Self-check: what improves a nanobody against a glyoxalase-like domain protein

The target is a glyoxalase-like domain protein from Spirochaetota, and the sequence shown may be one domain of it: MVFDHVGYRSYQKREKEFYYKPNKVWITDAQMHPFKVEWLRYEDDSPVPEPVKSQPHIGFRVDNLEQAMKDLEILLGPMRIDEHKRVVFCRSQDGVVVELLEISPDI
The first baseline is a nanobody, numbered straight along its chain: QVQLAESGGGLVQPGGSLRLSCSASGGLSGIEWVGWYRQAPGKQRELVASIDLALGGLTNYADSVKGRFTISRDNVEKRVYLEMNNLKPEDTAVYYCNAYKYYRDYWGQGTQVTVSS

Co-folded model of the target and the binder:
């Protein structure tokens, strides 16, 4: 698995945010950040559960989502967020919030 | 590209019921979220009910319709429904189906609901 990004909750509007309606969250592109930070600004009524909203998360790209999430606590998902990408939020046995990303080249 | 079609609007007496239907070209595949919005003359469009297909069908309702309206999906017919019961004159509006797929919103043309004695 390969490091992708670190997610942090933002309480302020950021430049070049885009909206993800199912989670009611405004997101910045981690690839445009020098330290690969993805800022997440959740609306007050976001359906995303704790601890996903409140804690930082570490994103990793994986070859197979179901295999990578095996033996982890599932916090949210799996969910498909575009034609090429599925994600799942998990908690490691030592309490770290991890986002696993499966990126498919085949469309 | 998703094309949406609404049906089920019409004229109904106070206390009556209607069921709105929303169909999507290609069915519900890849659609992550569906909402019913309404817009009365001179008012802003407001979200009335939603179903979050990315979160396993989690539903949400505006306070003004809670307990009277029900959003649901039918996997066989590949449609999303809004059951509207105990209708009131203040429910009179054009109702729009909105679908969200991969960071894009798609809108239907709207269907008129009129609640009048």
């Amino acid at each position: 698995m390969v490091f992708d990004h670190v997610g942090y909750r933002s309480y302020q509007k950021r430049e070049k945010e885009f909206y993800y309606k199912p989670n009611k969250v405004w997101i910045t592109d981690a690839q445009m950040h020098p330290f690969k930070v993805e800022w997440l600004r959740y609306e007050d009524d976001s359906p995303v559960p704790e601890p996903v909203k409140s804690q930082p998360h570490i994103g990793f790209r994986v070859d197979n989502l179901e295999q990578a999430m095996k033996d982890l606590e599932i916090l949210l998902g799996p969910m498909r967020i575009d034609e090429h990408k599925r994600v799942v939020f998990c908690r490691s046995q030592d309490g770290v919030v991890v986002e696993l990303l499966e990126i498919s080249p085949d469309i | 590209q998703v094309q949406l079609a609404e049906s089920g609007g019409g004229l109904v007496q106070p206390g009556g019921s209607l069921r709105l239907s929303c169909s999507a070209s290609g069915g519900l595949s890849g659609i992550e979220w569906v909402g019913w919005y309404r817009q009365a003359p001179g008012k802003q469009r407001e979200l009335v009910a939603s179903i979050d297909l990315a979160l396993g069908g989690l539903t949400n309702y505006a306070d003004s319709v809670k307990g009277r309206f029900t959003i649901s999906r039918d996997n066989v017919e590949k449609r999303v429904y809004l059951e509207m019961n105990n209708l009131k004159p203040e429910d009179t509006a054009v109702y729009y189906c909105n679908a969200y797929k991969y960071y894009r919103d798609y809108w239907g043309q709207g269907t008129q609901v009129t609640v009048s004695s």
Every structure and every verdict below is a computed prediction that rests on scoring a modelled interface, not a laboratory measurement.

Would ordering the Tyr102 to Trp swap, in CDR3, give me a better binder than I have now?
Prediction: No, an equivalent binder, so the baseline stays as it is. Tyr102 packs against target residues Arg80, Ile81, Asp82 and Glu83. Trp102 keeps only Asp82 and Glu83 in the model. Both side chains are large and aromatic, which may be why the narrower contact costs nothing noticeable.

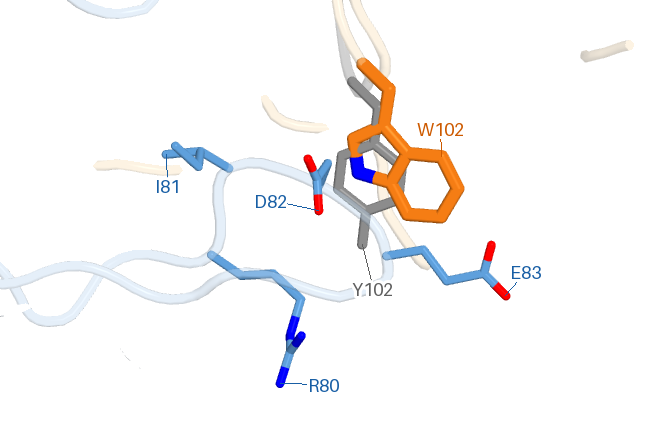
Close-up of Tyr102 to Trp, with the old side chain gray, the new one orange and target residues Arg80, Ile81, Asp82 and Glu83 blue. Only one of the repeated predictions is pictured each time, with dashes for its possible hydrogen bonds; a bond that most other predictions lack is treated as absent in the text.

Summarise the binding consequence of combining Gly30 to Asp, in CDR1, with Tyr102 to Trp.
Prediction: Enhanced binding, and this design becomes the baseline. Trp102 packs on the target's Arg80, Asp82 and Glu83, while residue 30 has no steady target contact either before or after. The Trp swap alone looks neutral, so the gain appears only with Asp30 present, but the contacts don't explain it.

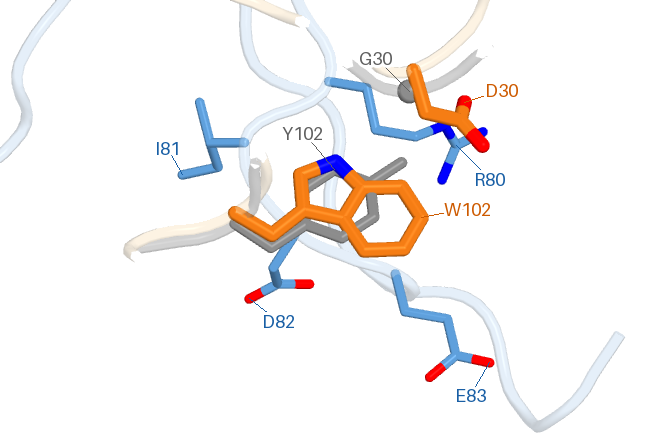
Close-up of Gly30 to Asp and Tyr102 to Trp, with target residues Arg80, Ile81, Asp82 and Glu83.

Can you tell me whether Asp105 to Glu, in CDR3, improves or worsens binding to the target?
Prediction: Worsens it, by a large margin, so the baseline holds. Asp105 forms a salt bridge with the target's Lys21. With Glu105 the model finds no pose it can trust. Glu carries the same negative charge on a longer side chain, so the likely problem is fit rather than charge.

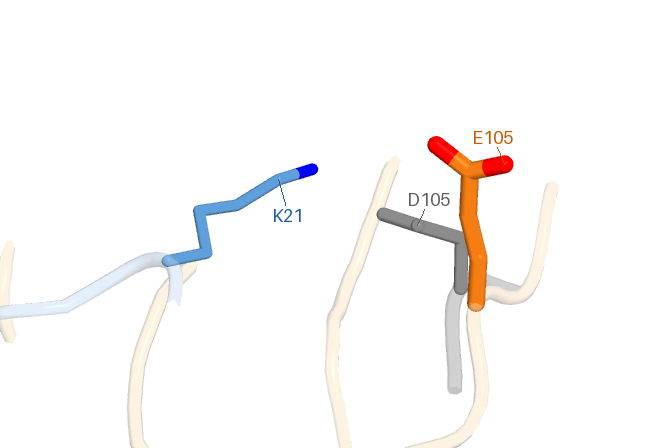
Close-up of Asp105 to Glu, laid onto the earlier design's pose, with target residue Lys21.

Can the pair Ala54 to Trp, in CDR2, and Tyr100 to Leu, in CDR3, be regarded as beneficial for engagement of the target?
Prediction: No, it is strongly detrimental, and the baseline is kept. Ala54 is a small residue packed on the target's Pro22. Tyr100 hydrogen-bonds to the backbone of Tyr19 and packs on Tyr20, Lys21 and Pro22. The pair leaves no dependable pose. Leu lacks both the ring and the hydroxyl of Tyr, and Trp is far bulkier than Ala; either change could be to blame.

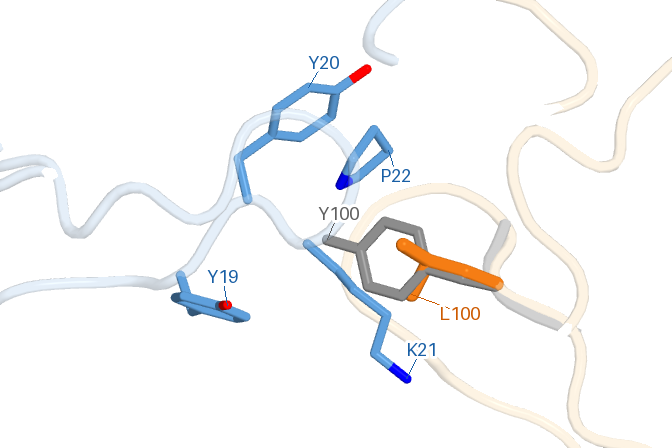
Close-up of Tyr100 to Leu, laid onto the earlier design's pose, with target residues Tyr19, Tyr20, Lys21 and Pro22.

Would Asp52 to Asn, in CDR2, disrupt binding to the target?
Prediction: No, it enhances binding, and the design with Asn52 is the new baseline. Asp52 only packs on the target's Pro22. Asn52 keeps that packing and adds a hydrogen bond to the Pro22 backbone, although the binder's Leu58 loses its contact with Pro47. The new hydrogen bond from a neutral side chain plausibly outweighs that loss.

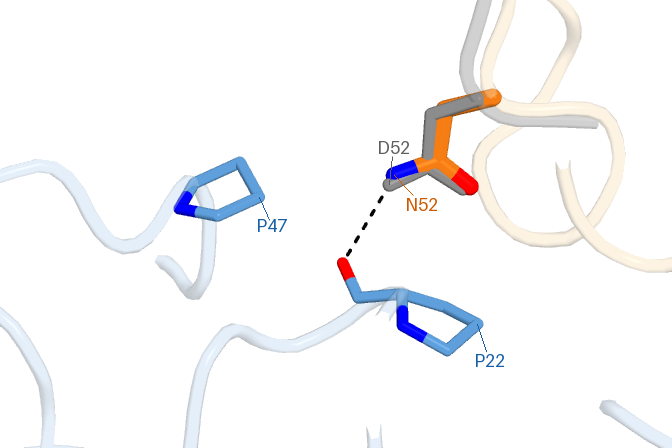
Close-up of Asp52 to Asn, with target residues Pro22 and Pro47.

Would ordering Glu32 to Met, in CDR1, together with Tyr103 to Met, in CDR3, give me a better binder than I have now?
Prediction: No, a much worse binder, so the baseline stands. Glu32 hydrogen-bonds to the target's Tyr20 and packs on Tyr20 and Pro22; Tyr103 packs on Phe18, Tyr19 and Tyr20. With two Met residues, the modelled complex is too uncertain to read. Met is flexible and has neither Glu's charge nor Tyr's ring, but the pair can't show which loss matters more.

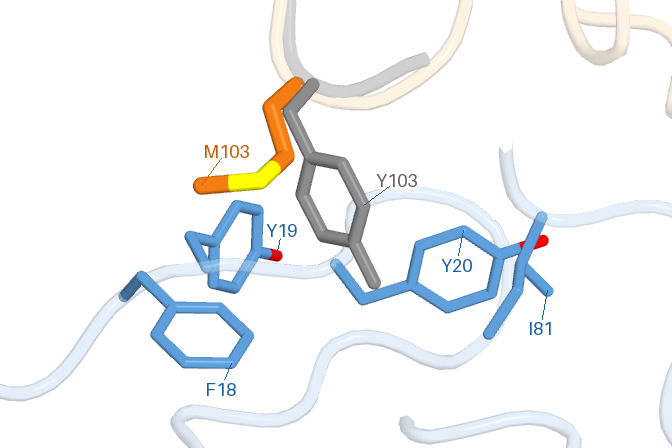
Close-up of Tyr103 to Met, laid onto the earlier design's pose, with target residues Phe18, Tyr19, Tyr20 and Ile81.

Summarise the binding consequence of the Trp102 to Asn variant, in CDR3, for the target.
Prediction: Sharply reduced binding, and the baseline is unchanged. Trp102 packs on the target's Ile81, Asp82 and Glu83. Asn102 yields no reliable pose. Asn is small and polar, so it probably can't replace the broad surface that Trp offers here.

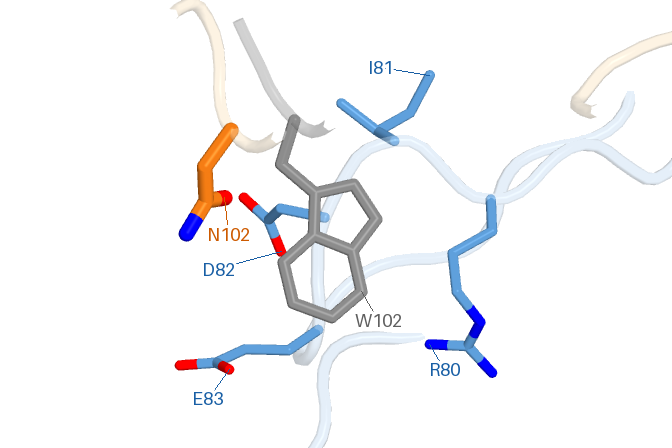
Close-up of Trp102 to Asn, with target residues Arg80, Ile81, Asp82 and Glu83.

Can you tell me whether Leu55 to Gln, in CDR2, plus Tyr103 to Ile, in CDR3, improves or worsens binding to the target?
Prediction: Worsens it greatly; the baseline remains. Leu55 packs on the target's Pro47, and Tyr103 on Phe18, Tyr19 and Tyr20. After the swaps, no contacts can be assigned with confidence. Gln puts a polar group beside a proline, and Ile removes an aromatic ring from an aromatic-rich patch. Either could contribute, and the effects aren't separated.

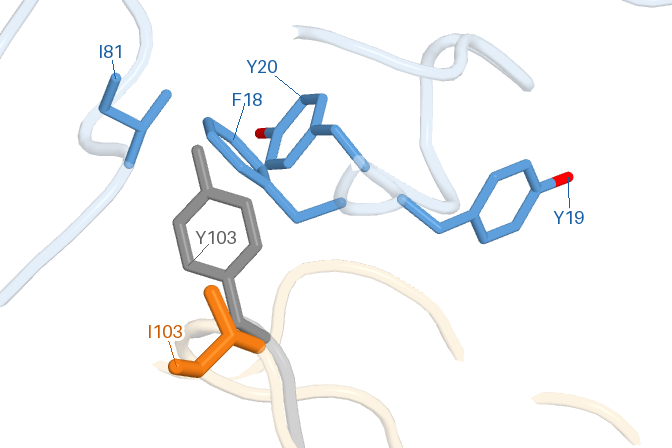
Close-up of Tyr103 to Ile, laid onto the earlier design's pose, with target residues Phe18, Tyr19, Tyr20 and Ile81.

Can the CDR3 pair Asn98 to Asp and Tyr100 to Phe be regarded as beneficial for engagement of the target?
Prediction: No, it is inconsequential, and the baseline is not replaced. Asn98's hydrogen bond to the target's Lys21 becomes a salt bridge from Asp98. Phe100 still packs on Tyr20, Lys21 and Pro22, but loses Tyr100's hydrogen bonds to the backbone of Tyr19 and Lys21. The gained charge pairing may offset the lost hydrogen bonds, though only the sum is tested.

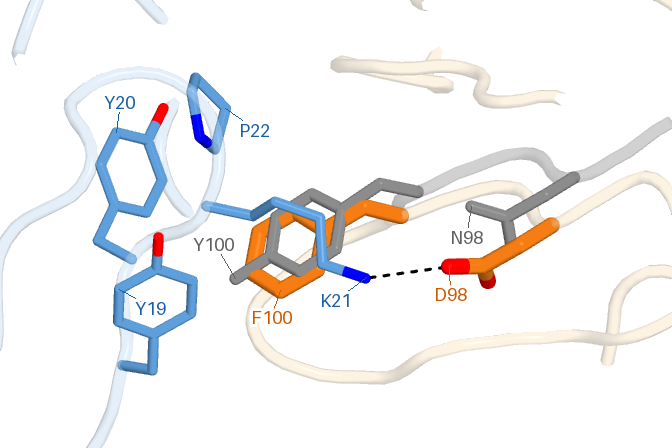
Close-up of Asn98 to Asp and Tyr100 to Phe, with target residues Tyr19, Tyr20, Lys21 and Pro22.

Would Leu55 to Val, in CDR2, with Asp105 to Arg, in CDR3, disrupt binding to the target?
Prediction: Yes, binding is badly disrupted, and the baseline carries on. Leu55 packs on the target's Pro47, while Asp105 has its salt bridge with Lys21. The double variant has no credible pose. Arg105 would set positive charge against positive Lys21, a likely source of repulsion, but the shorter Val may add to the harm.

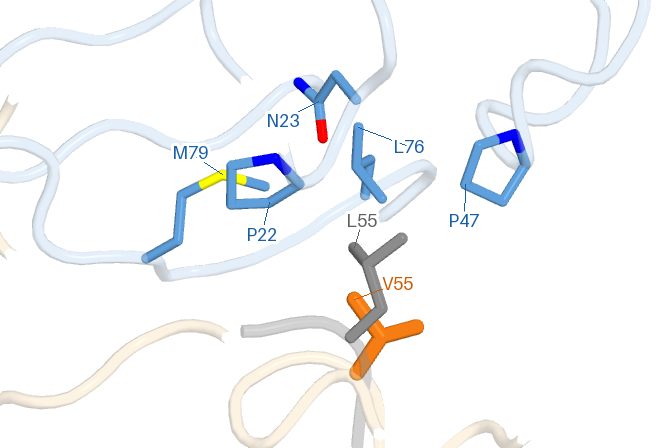
Close-up of Leu55 to Val, laid onto the earlier design's pose, with target residues Pro22, Asn23, Pro47, Leu76 and Met79.

Would ordering Tyr100 to Met, in CDR3, give me a better binder than I have now?
Prediction: No, a far worse binder, so the baseline is retained. Tyr100 hydrogen-bonds to the backbone of the target's Tyr19 and Lys21 and packs on Tyr20, Lys21 and Pro22. Met100 leaves the model without a convincing pose. Met is hydrophobic but not aromatic, which suggests that greasiness alone is not enough here.

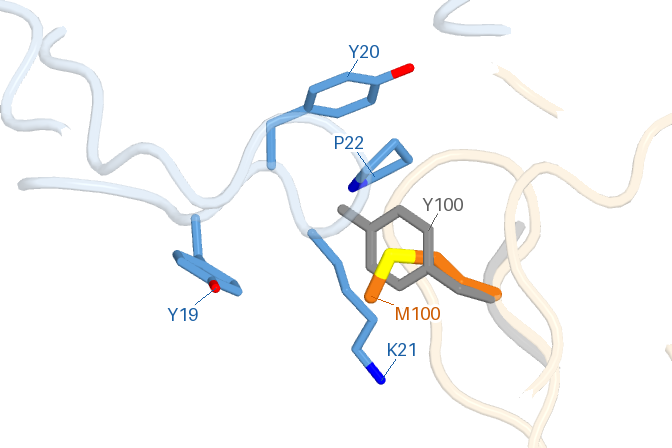
Close-up of Tyr100 to Met, laid onto the earlier design's pose, with target residues Tyr19, Tyr20, Lys21 and Pro22.

Summarise the binding consequence of the Asp105 to Tyr variant, in CDR3, for the target.
Prediction: Severely reduced binding, and the baseline does not move. Asp105 pairs its negative charge with the target's Lys21. Tyr105 gives no pose worth interpreting. A bulky, neutral ring can't form that salt bridge, which is the likely reason.

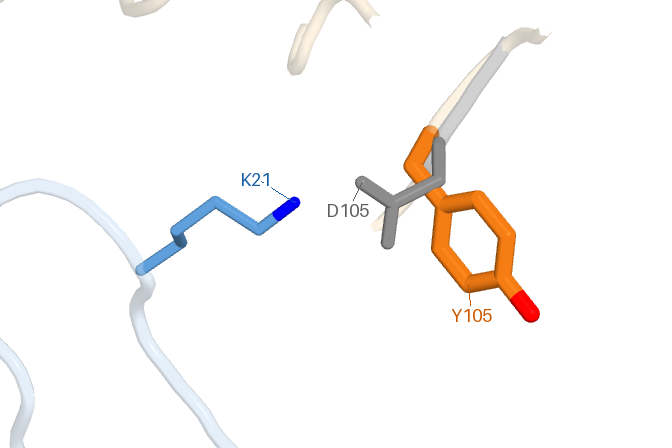
Close-up of Asp105 to Tyr, laid onto the earlier design's pose, with target residue Lys21.

Can you tell me whether the CDR2 pair Asn52 to Met and Leu55 to Met improves or worsens binding to the target?
Prediction: Worsens it by a wide margin, leaving the baseline in place. Asn52 hydrogen-bonds to the backbone of the target's Pro22 and packs on that residue; Leu55 packs on Pro47. Neither Met has a dependable position in the model. Met52 can't supply the side-chain hydrogen bond, a plausible cause, but Met55 is not tested separately.

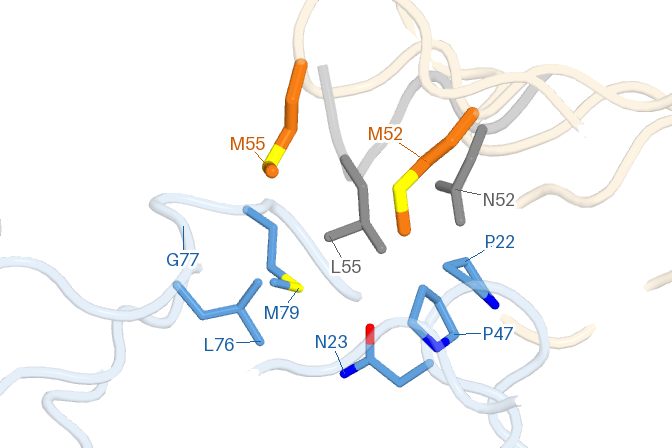
Close-up of Asn52 to Met and Leu55 to Met, laid onto the earlier design's pose, with target residues Pro22, Asn23, Pro47, Leu76, Gly77 and Met79.

Can Asn52 to Glu, in CDR2, be regarded as beneficial for engagement of the target?
Prediction: No, it is highly detrimental, and the baseline is kept. Asn52 contributes its hydrogen bond to the Pro22 backbone and its packing on that target residue. With Glu52, no trustworthy pose emerges. Glu is both longer and negatively charged, and either feature may be unwelcome beside Pro22.

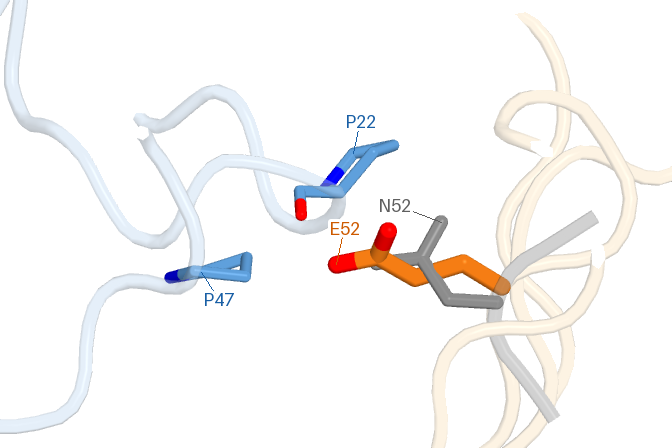
Close-up of Asn52 to Glu, with target residues Pro22 and Pro47.

Would Glu32 to Phe, in CDR1, along with Tyr100 to Glu, in CDR3, disrupt binding to the target?
Prediction: Yes, binding is heavily disrupted, so the baseline survives. Glu32 hydrogen-bonds to the target's Tyr20 and packs on Tyr20 and Pro22. Tyr100 bonds to the backbone of Tyr19 and Lys21 and packs on Tyr20, Lys21 and Pro22. The pair produces no clear pose. Replacing Tyr100's ring with a charged chain is a likely fault, but Phe32 could share it.

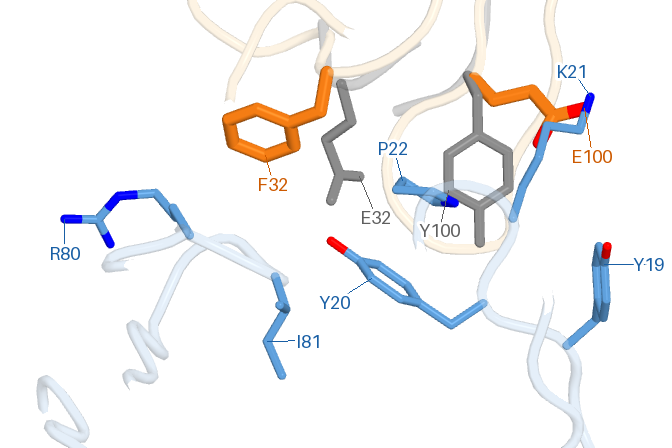
Close-up of Glu32 to Phe and Tyr100 to Glu, laid onto the earlier design's pose, with target residues Tyr19, Tyr20, Lys21, Pro22, Arg80 and Ile81.

Would ordering Leu55 to Tyr, in CDR2, give me a better binder than I have now?
Prediction: Yes, a better binder, and it becomes the baseline. Leu55 touches only the target's Pro47. Tyr55 packs on Pro22, Asn23, Pro47, Leu76 and Met79 and hydrogen-bonds to Asn23, while Asn52 loses its packing on Pro22. A larger side chain with both a ring and a hydroxyl probably explains the wider contact.

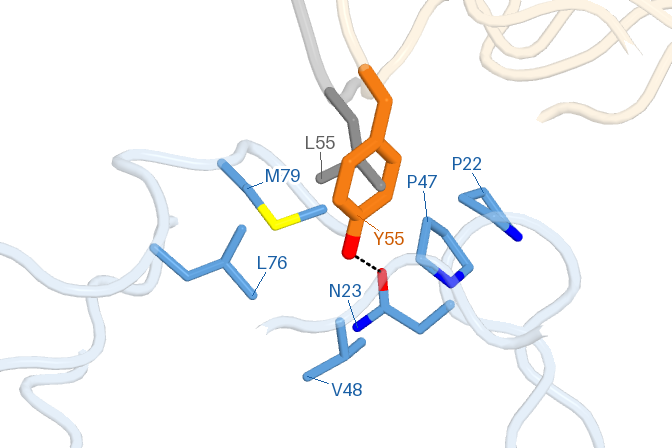
Close-up of Leu55 to Tyr, with target residues Pro22, Asn23, Pro47, Val48, Leu76 and Met79.

Summarise the binding consequence of the Tyr100 to Ile variant, in CDR3, for the target.
Prediction: Drastically reduced binding, with no change of baseline. Tyr100 hydrogen-bonds to the Tyr19 backbone and packs on the target's Tyr20, Lys21 and Pro22. Ile100 has no secure pose. Ile is a compact, branched side chain, so it probably can't cover what the flat ring covers.

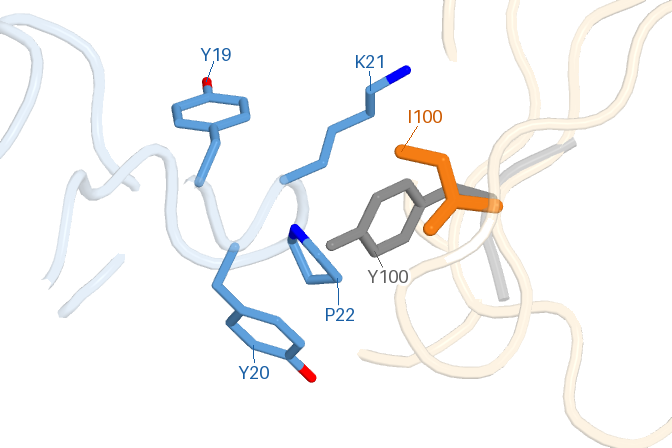
Close-up of Tyr100 to Ile, laid onto the earlier design's pose, with target residues Tyr19, Tyr20, Lys21 and Pro22.

Can you tell me whether Tyr100 to Glu, in CDR3, this time on its own, improves or worsens binding to the target?
Prediction: Worsens it profoundly, and the baseline stays. The same Tyr100 contacts, with Tyr19, Tyr20, Lys21 and Pro22, are at stake, and Glu100 leaves none that can be trusted. Glu could in principle attract Lys21, yet charge evidently doesn't make up for the missing ring. This swap is damaging without any change at Glu32.

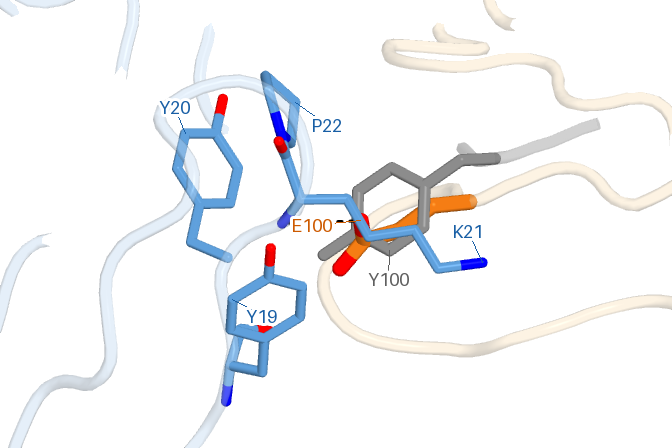
Close-up of Tyr100 to Glu, with target residues Tyr19, Tyr20, Lys21 and Pro22.

Can Trp102 to His, in CDR3, be regarded as beneficial for engagement of the target?
Prediction: No, it is markedly detrimental, and the baseline is left alone. Trp102 packs on the target's Arg80, Ile81, Asp82 and Glu83. His102 gives no firm pose. His has a ring, but a smaller and more polar one, so breadth probably matters as well as aromaticity.

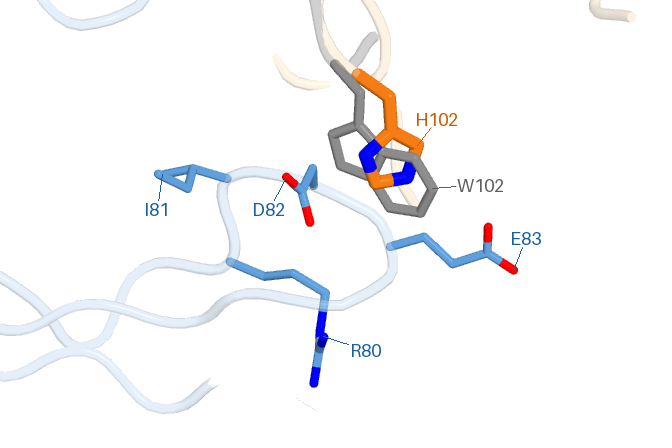
Close-up of Trp102 to His, laid onto the earlier design's pose, with target residues Arg80, Ile81, Asp82 and Glu83.

The best design overall is therefore the one carrying Asp30, Asn52, Tyr55 and Trp102, predicted to be far better than the starting nanobody: QVQLAESGGGLVQPGGSLRLSCSASGGLSDIEWVGWYRQAPGKQRELVASINLAYGGLTNYADSVKGRFTISRDNVEKRVYLEMNNLKPEDTAVYYCNAYKWYRDYWGQGTQVTVSS

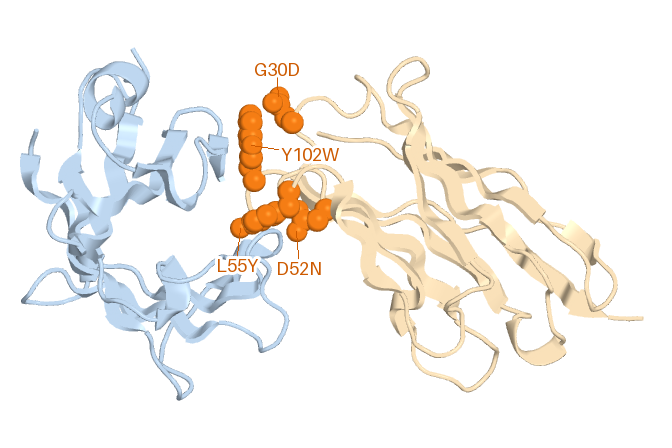
The whole complex, with the target pale blue, the binder pale orange and the side chains that differ from the start shown as orange spheres.

What does this target want from a binder? The predictions favor a large aromatic side chain at 100, over Tyr20, Lys21 and Pro22. Tyr serves well and Phe is tolerated alongside Asp98, while Met, Ile and Glu each fail alone. Position 102 favors Tyr or Trp against the Arg80 to Glu83 stretch; avoid Asn and His. Position 105 favors Asp for Lys21, since even Glu fails. In CDR2, position 52 favors Asn, which reaches the Pro22 backbone, over Asp, and Glu is to be avoided. Position 55 favors Tyr, which spans Pro22, Asn23, Pro47, Leu76 and Met79. Some advice is less certain: keeping Glu32, Ala54 and Tyr103 looks prudent, but their replacements were tried only in pairs, as were Gln, Val and Met at 55. The benefit seen with Asp30 has no explanation in the contacts.